# Mutating a minibinder against a Clostridium ArpU-family regulator

The target is an ArpU-family phage transcriptional regulator from Clostridium.

Target sequence: MGISREEYKILKSKAERELKNYPYYLISLETPGLGSATRWDLVYEKSNCPSSKVESEAIDNDYRRRVIHAIEYVIDRLDNSSKKIIETSYFREDITREEVQEELKIDRNRYYRLKKNSLEKFILALAYI

Starting binder sequence: MSPEERRDLRIYLFYAEGAARRMQERGGATPEELAILALAIRLAAETGGEEVAEQVRRLRRILAYYASQ

Computed backbone of the complex, before any changes:
């Protein structure tokens, strides 16, 4: 019993997608009071609407919180080089791989090995969402 | 093993033990859940070697049981 190459690629793609979404999830949830306050009139009118839309939004926010928690659990347990690689690969798009390599003083093979090793942890963390 | 490998091992075992526990409590597993447990066990075994051999063996028995259901 083992994981197939295709299954692994699917899980990796999911993990990479969620890592790219992480900054947006943070922004979406860091202003919940502001969002709620600016839309209280719509909430009044939506109270006459089917409750499935409100339930759907609550489910989406719960999912986003669970993703954030899983990502942060792994990030807090990465070494500094791996953390930098993940941050610049998925959370920020303002620095190239070559610039990260120069800053960390690592070659291309070590860069990708650290990235792959980190992704394996995120694959596990995000599979249990 | 290096301090980094020991930290990684703790993570892999955390997810492997969690997955195994959920399977036992629920009394079943989906194919995806089995694949994830298998991946966590493989990473733990590769990282920890003989130090975790008993723990890995137990986790593999749990995996085999639910894979046969």
């Amino acid at each position: 019993m083992g994981i197939s190459r295709e299954e692994y690629k699917i899980l990796k793609s999911k993990a990479e997608r969620e890592l790219k979404n992480y900054p947006y999830y943070l922004i979406s949830l860091e202003t919940p009071g502001l969002g709620s306050a600016t839309r209280w009139d719509l909430v009044y009118e939506k109270s006459n609407c089917p409750s499935s839309k409100v339930e759907s939004e609550a489910i989406d926010n719960d999912y986003r919180r669970r993703v954030i928690h899983a990502i942060e659990y792994v990030i807090d347990r990465l070494d500094n080089s791996s953390k930098k690689i993940i941050e610049t690969s998925y959370f920020r798009e303002d620095i190239t791989r070559e610039e990260v390599q120069e800053e960390l003083k690592i070659d291309r093979n070590r860069y990708y090995r650290l990235k792959k090793n980190s992704l394996e942890k995120f694959i596990l963390a995000l599979a249990y969402i | 093993m290096s301090p980094e490998e020991r930290r990684d091992l703790r993570i892999y075992l955390f997810y492997a033990e969690g997955a195994a526990r959920r399977m036992q409590e629920r009394g079943g597993a989906t194919p995806e859940e089995l694949a994830i447990l298998a991946l966590a066990i493989r990473l733990a075994a590769e990282t920890g070697g003989e130090e975790v051999a008993e723990q890995v063996r137990r986790l593999r028995r749990i995996l085999a049981y639910y894979a046969s259901q």

Every structure and every effect on binding here is a computational prediction, not a measurement.

## Candidate 1

The binder's Ile11, in helix 1, rests against target Arg77 and Lys121. Which way does predicted affinity move with Ile11Asp?

Upward, and this candidate becomes the incumbent, the design that further mutations build on. Asp11 touches and hydrogen-bonds to target Tyr73, while binder Glu32 gains a salt bridge to target Lys14. These polar links may explain the gain.

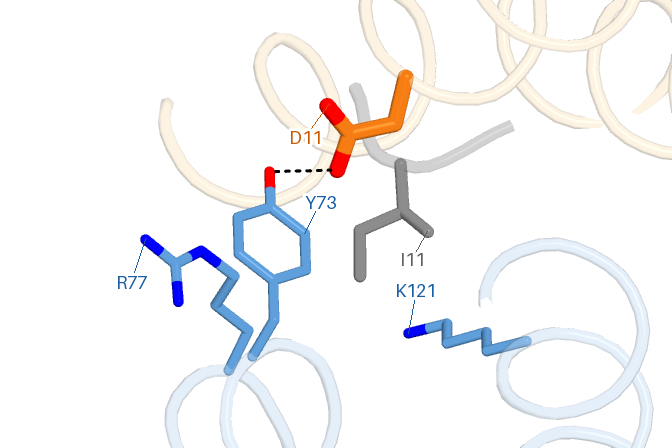
Ile11Asp near target Tyr73, Arg77 and Lys121, with the old side chain gray, the new one orange and target residues blue. Here and below, any dashes link polar atoms that lie close in one sampled model; some don't hold up in repeat predictions, and the text doesn't count them.

## Candidate 2

Binder Ala38 lies against target Ile3, while Gly18, Pro31 and Leu63 only graze target Tyr128, Glu7 and Met1, respectively. Would Gly18Phe/Pro31Asn/Ala38Ser/Leu63Trp strengthen binding?

No, predicted binding stays about the same, and the incumbent remains. Phe18 settles against target Tyr128 and Trp63 against Met1, while Asn31 and Ser38 make only glancing contact. Added contacts need not improve an interface.

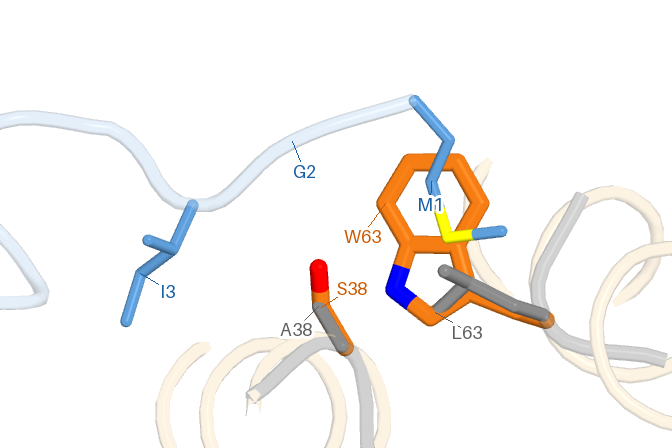
Ala38Ser and Leu63Trp beside target Met1, Gly2 and Ile3.

## Candidate 3

Ala40, in the binder's helix 2, sits against target Leu124. How does Ala40Phe rate as a change to binding?

Very harmful, by prediction. The binder can no longer be placed reliably on the target. A phenyl ring probably cannot fit where alanine's methyl group meets Leu124.

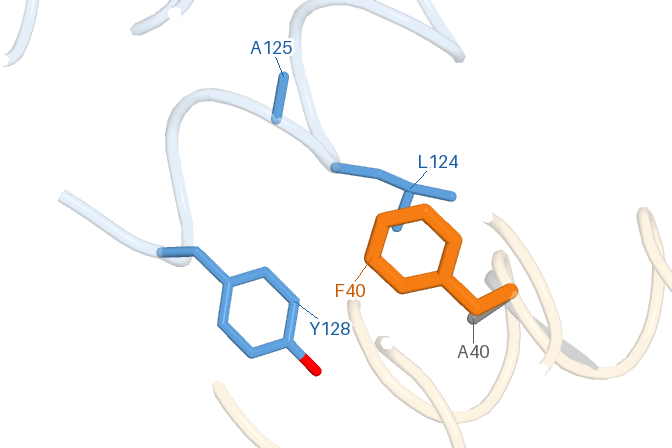
Ala40Phe overlaid on the earlier pose, with target Leu124, Ala125 and Tyr128.

## Candidate 4

Binder Arg7 hydrogen-bonds to the backbone of target Arg77, and Pro31 brushes target Glu7. Tyr15 contacts target Leu124, Ala125 and Tyr128, and Leu39 meets target Glu120, Ile123 and Leu124. Is binding predicted to drop with Arg7Glu/Tyr15His/Pro31Lys/Leu39Trp?

Yes, sharply, and no dependable binding arrangement emerges. Disturbing two side chains around target Leu124 is a plausible cause, though no mutation is tested alone.

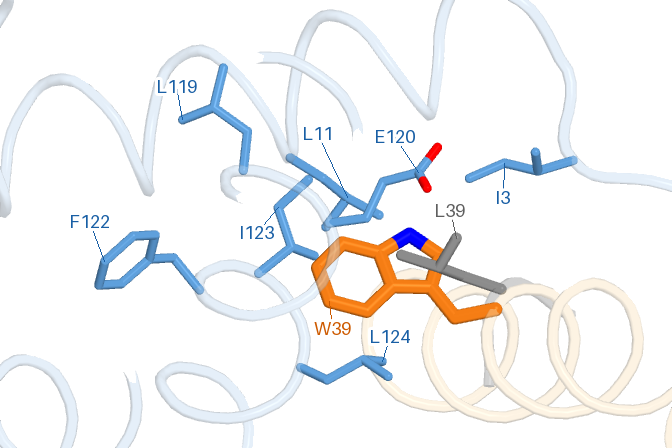
Leu39Trp overlaid on the earlier pose, with target Ile3, Glu120, Ile123 and Leu124.

## Candidate 5

Binder Tyr12 leans on target Lys121 and Leu124, whereas Ala16 has no lasting contact. Does Tyr12Trp/Ala16Trp undermine the incumbent's predicted binding?

Yes, severely. The binder's position becomes uncertain. Two bulky rings a helical turn apart may crowd this face of helix 1, although either alone could be responsible.

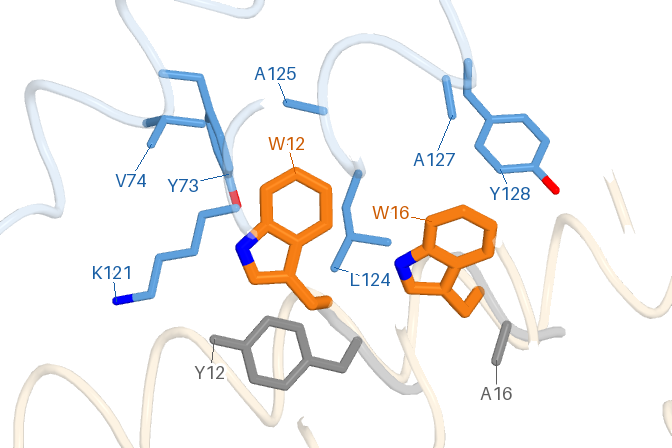
Tyr12Trp/Ala16Trp with target Tyr73, Lys121, Leu124 and Tyr128.

## Candidate 6

Binder Tyr15 covers target Leu124, Ala125 and Tyr128, and Leu43 touches target Glu120. Is Tyr15Leu/Leu43Glu enhancing, neutral or detrimental for affinity?

Strongly detrimental, as modelled. The binder docks differently, with Leu15 against target Glu7, Ile10 and Leu11 and Glu43 without a steady partner. Losing the aromatic ring and bringing a negative charge toward target Glu120 could both disfavor the original arrangement.

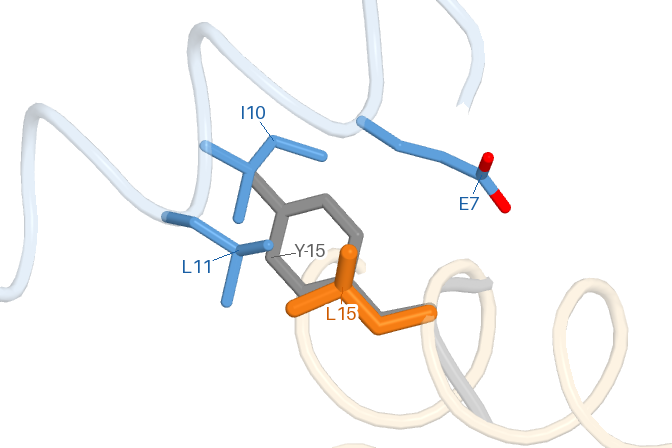
Tyr15Leu with target Glu7, Ile10 and Leu11, the old binder overlaid on the new pose.

## Candidate 7

Binder Arg22 lies against target Tyr128, and Pro31 skims target Glu7. Where does predicted affinity go with Arg22Trp/Pro31Tyr?

Far downward. Tyr31 makes fuller contact with Glu7, but Trp22 has no consistent hold on the target. Losing the Tyr128 contact may matter, as may replacing a proline well suited to the start of helix 2.

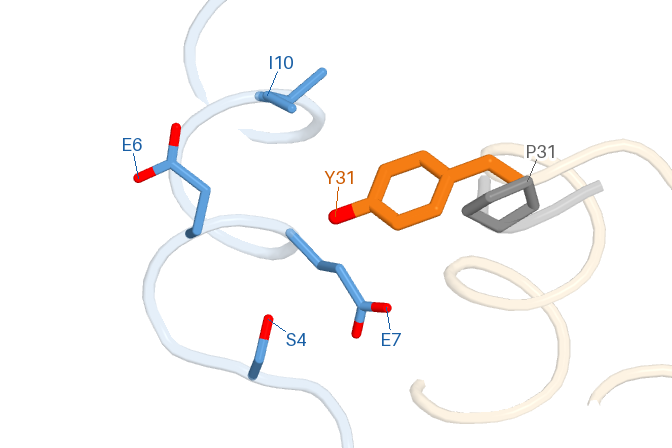
Pro31Tyr beside target Ser4, Glu6, Glu7 and Ile10.

## Candidate 8

The binder's Tyr12 spans target Lys121 and Leu124. If the binder carried Tyr12Asp, would binding get stronger?

No, it is predicted to weaken greatly. Asp12 scarcely reaches Leu124 and forms no salt bridge with Lys121. The position seems to need tyrosine's broad packing surface more than a charge complementary to the lysine.

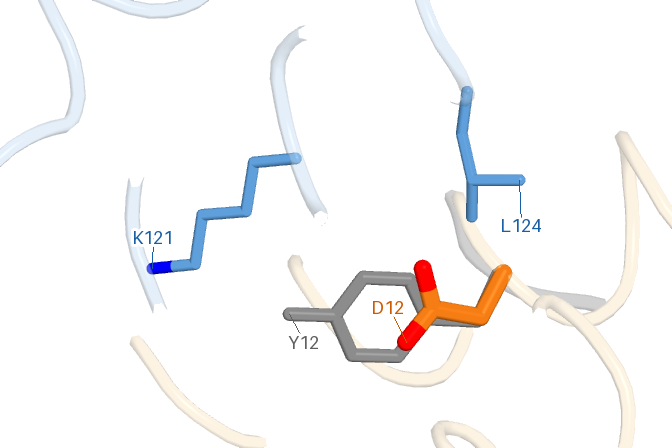
Tyr12Asp beside target Lys121 and Leu124.

## Candidate 9

Binder Ala19 has no regular target partner, and Ala38 touches target Ile3. How should Ala19Val/Ala38Phe be rated for binding?

Most likely very harmful, with no trustworthy complex predicted. Phe38 may crowd the target's N-terminus, and branched valine suits a helix less well than alanine, but the two effects cannot be separated.

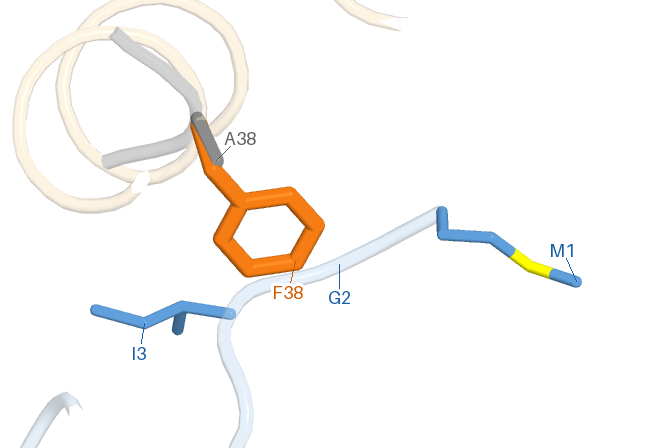
Ala38Phe overlaid on the earlier pose, with target Met1, Gly2 and Ile3.

## Candidate 10

Binder Gly18 grazes target Tyr128. In helix 2, Ala35 meets target Ile3 and Glu7, Ile36 meets Leu11 and Ala127, and Leu39 meets Glu120, Ile123 and Leu124. With Gly18Gln/Ala35Leu/Ile36Leu/Leu39Lys, is binding expected to fall?

Yes, a steep fall is predicted, and the binder finds no convincing placement. Burying a lysine among nonpolar groups may be costly, as may enlarging Ala35.

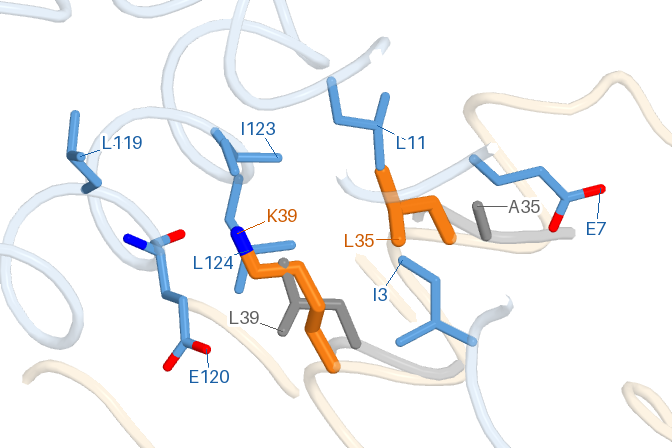
Ala35Leu and Leu39Lys overlaid on the earlier pose, with target Ile3, Glu7, Ile123 and Leu124.

## Candidate 11

Binder Arg7 touches target Arg77 and hydrogen-bonds to its backbone, bringing two positive charges close. Does Arg7Asn undercut the incumbent's binding?

No, it keeps pace in the prediction, though it is not carried forward. Asn7 makes no persistent contact. Relief from charge repulsion may offset the lost interactions.

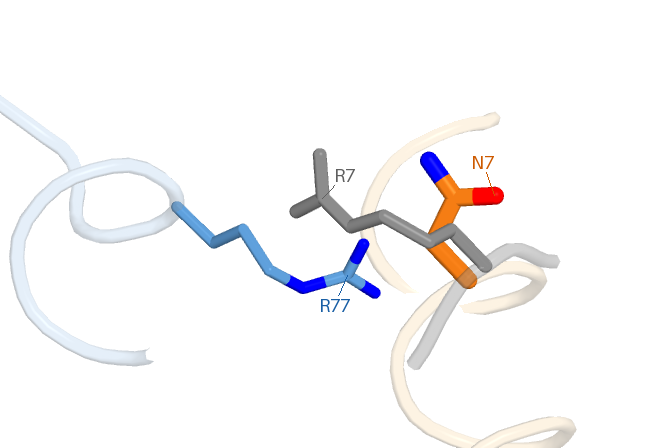
Arg7Asn beside target Arg77.

## Candidate 12

Binder Arg22 touches target Tyr128 and Ala38 touches target Ile3. Leu39 and Ala40 share target Leu124, with Leu39 also reaching Glu120 and Ile123. Is Arg22Phe/Ala38Val/Leu39Phe/Ala40Ile enhancing, neutral or detrimental?

Highly detrimental to predicted affinity, leaving the docking unresolved. Enlarging three consecutive residues probably overfills the helix 2 interface, consistent with Ala40Phe alone.

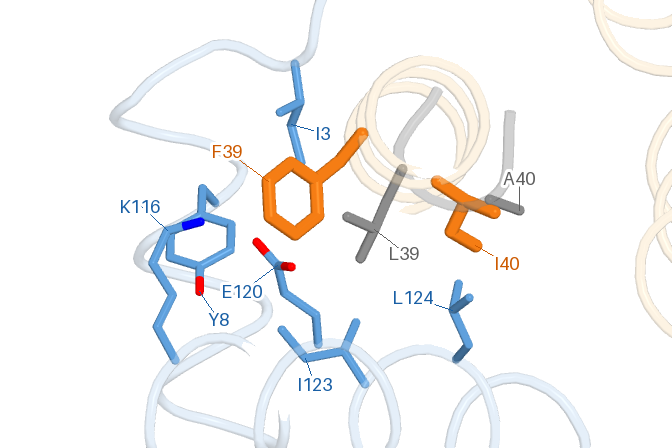
Leu39Phe and Ala40Ile overlaid on the earlier pose, with target Ile3, Tyr8, Glu120, Ile123 and Leu124.

## Candidate 13

Binder Arg7 engages target Arg77, Tyr15 covers target Leu124, Ala125 and Tyr128, and Ile36 meets target Leu11 and Ala127. Ala19 lacks a steady partner. Which way does Arg7Val/Tyr15Leu/Ala19Tyr/Ile36Tyr move affinity?

Steeply downward, by prediction, with no reliable binding geometry. Tyr15Leu is a suspect because candidate 6 shares it, but a bulky Tyr36 could also interfere.

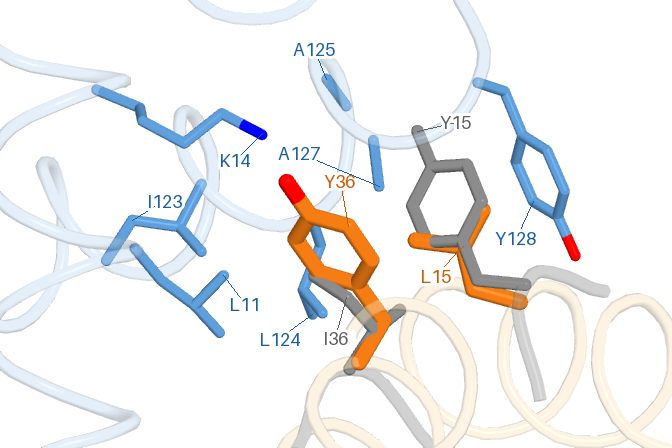
Ile36Tyr and Tyr15Leu with target Leu11, Leu124, Ala127 and Tyr128.

## Candidate 14

Binder Asp8 forms a salt bridge with target Lys121. Arg7 and Ala40 contact target Arg77 and Leu124, respectively, and Pro31 brushes target Glu7. Would Arg7Met/Asp8Glu/Pro31Lys/Ala40Arg tighten binding?

No, computed binding is far weaker, and the binder has no well-defined seat. A long, charged arginine in the small space at position 40 is a likely contributor, though the other mutations may add to the loss.

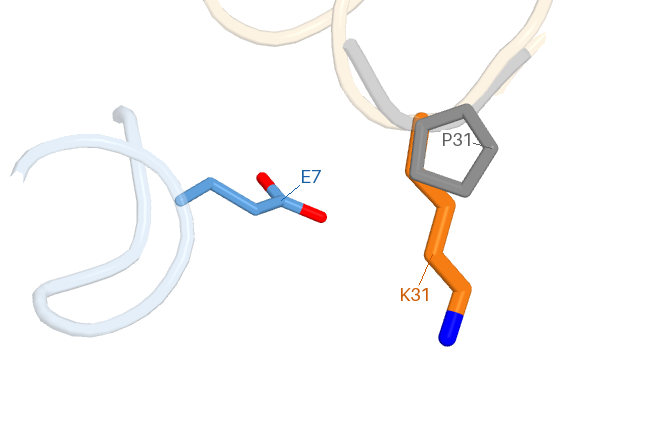
Pro31Lys overlaid on the earlier pose, with target Glu7.

## Candidate 15

Neither Ala19 in the binder's helix 1 nor Gln55 in helix 3 contacts the target consistently. How does Ala19Tyr/Gln55Glu rate for binding?

Beneficial, by prediction, and both mutations join Asp11 in the incumbent. Tyr19 hydrogen-bonds to the backbone of target Leu124 and lies against Ala127 and Tyr128. Binder Arg22 gains a hydrogen bond to the Tyr128 backbone.

Glu55 still has no steady contact, so Tyr19 looks the likelier contributor, although it is not isolated. Its presence in candidate 13 suggests that companion mutations can mask a useful one.

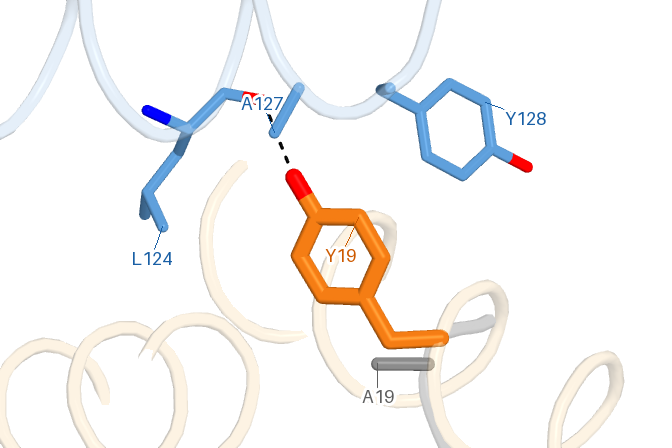
Ala19Tyr beside target Leu124, Ala127 and Tyr128.

## Candidate 16

Binder Arg22 holds target Tyr128, Ala40 meets target Leu124, and Glu32 touches target Leu11 while forming a salt bridge with Lys14. Arg21 has no stable contact. Is binding predicted to drop with Arg21Ala/Arg22Glu/Glu32Arg/Ala40Leu?

Yes, by a wide margin. The binder relocates: Arg32 touches target Leu26 and pairs with Glu30 and Glu72, while Leu40 meets target Ile27. Ala21 and Glu22 have no steady partners. The charge reversals and extra bulk at position 40 plausibly spoil the original fit.

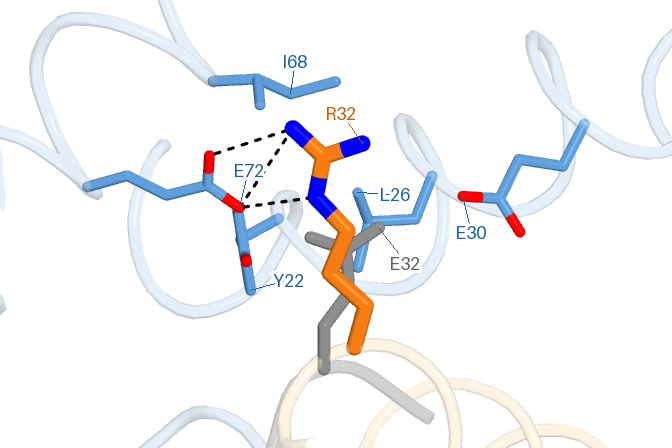
Glu32Arg with target Leu26, Glu30 and Glu72, the old binder overlaid on the new pose.

## Candidate 17

In the incumbent, now carrying Tyr19 and Glu55, Arg7 still hydrogen-bonds to the backbone of target Arg77, close to its positive charge. Does Arg7Asn erode binding in this setting?

No, predicted binding stays level, and the incumbent is retained. Asn7 again lacks a lasting contact, suggesting that arginine offers little net benefit here.

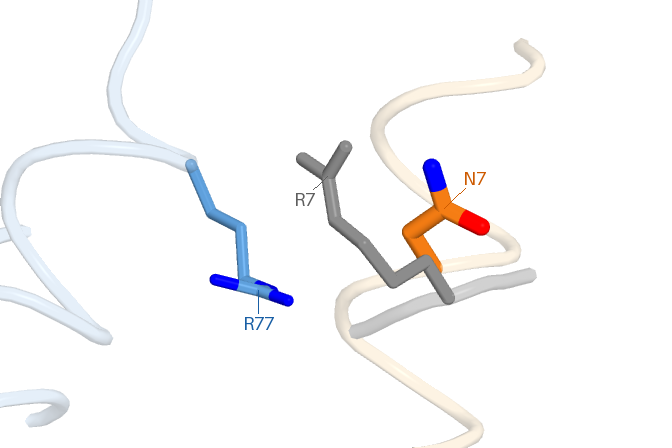
Arg7Asn with target Arg77.

## Candidate 18

Binder Arg7 hydrogen-bonds to the backbone of target Arg77, and Asp11 to target Tyr73. Phe14 touches target Tyr128, and Ile36 meets target Leu11 and Ala127. Is Arg7Asn/Asp11Ile/Phe14His/Ile36Ala enhancing, neutral or detrimental?

Enhancing for predicted affinity, so this becomes the incumbent. Asn7 makes the Arg77 backbone bond without the charge repulsion, Ile11 returns to target Arg77 and Lys121, and His14 rests on target Tyr73. Binder Asp8 and Tyr12 both gain hydrogen bonds to target Asn117.

Some packing is lost: Ala36 only skims the target, and Tyr12 leaves target Leu124. A better-seated helix 1 may outweigh this, but no single mutation can take the credit. Since Ile11Asp helps in candidate 1, the preference at position 11 may depend on its neighbors.

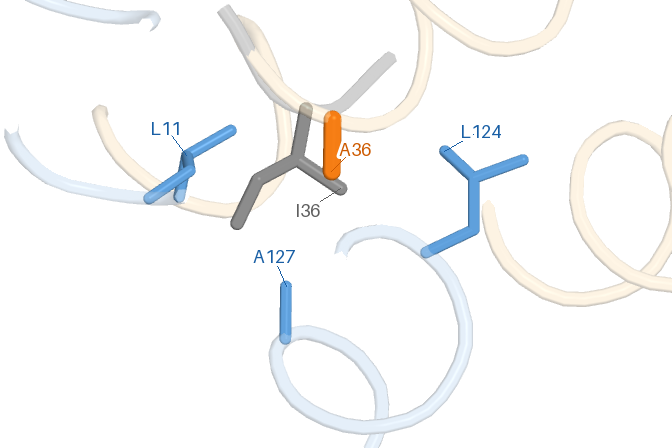
Ile36Ala beside target Leu11, Leu124 and Ala127.

## What the target wants from a binder

Candidate 18 is the best overall, with predicted binding far better than the start's. Its net mutations are Arg7Asn/Phe14His/Ala19Tyr/Ile36Ala/Gln55Glu.

Final binder sequence: MSPEERNDLRIYLHYAEGYARRMQERGGATPEELAALALAIRLAAETGGEEVAEEVRRLRRILAYYASQ

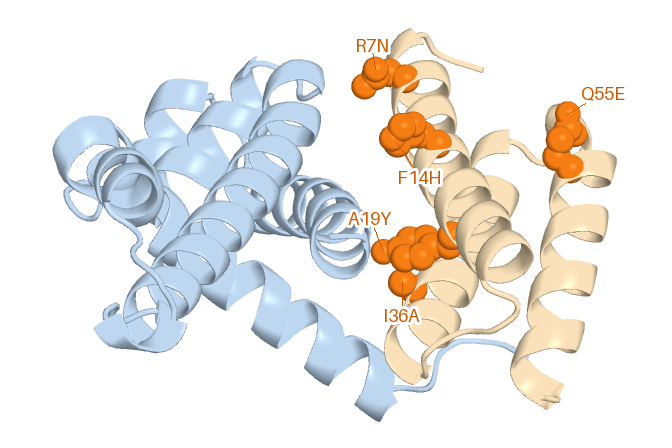
The final complex, with the target pale blue, the binder pale orange and side chains that differ from the start as orange spheres.

The predictions favor a row of tyrosines at binder positions 12, 15 and 19, packed along the target helix from Asn117 to Tyr128, with Tyr12 and Tyr19 adding hydrogen bonds. Around them, binder Arg22 holds target Tyr128, while Asp8 and Glu32 pair with target Lys121 and Lys14. On helix 2, they favor leucine at 39 and alanine at 40 against target Leu124, with small residues at 35 and 38 beside target Ile3.

There is more freedom at binder position 7, which accepts arginine or asparagine. Depending on context, 11 can be aspartate or isoleucine, and 36 isoleucine or alanine.

The clearest things to avoid, each tested alone, are a bulky ring at 40 and aspartate in place of Tyr12. Combined mutations also argue, less directly, against replacing Tyr15, Arg22 or Leu39, enlarging Ala38, reversing the charge of Glu32, or putting an acid at 43 beside target Glu120.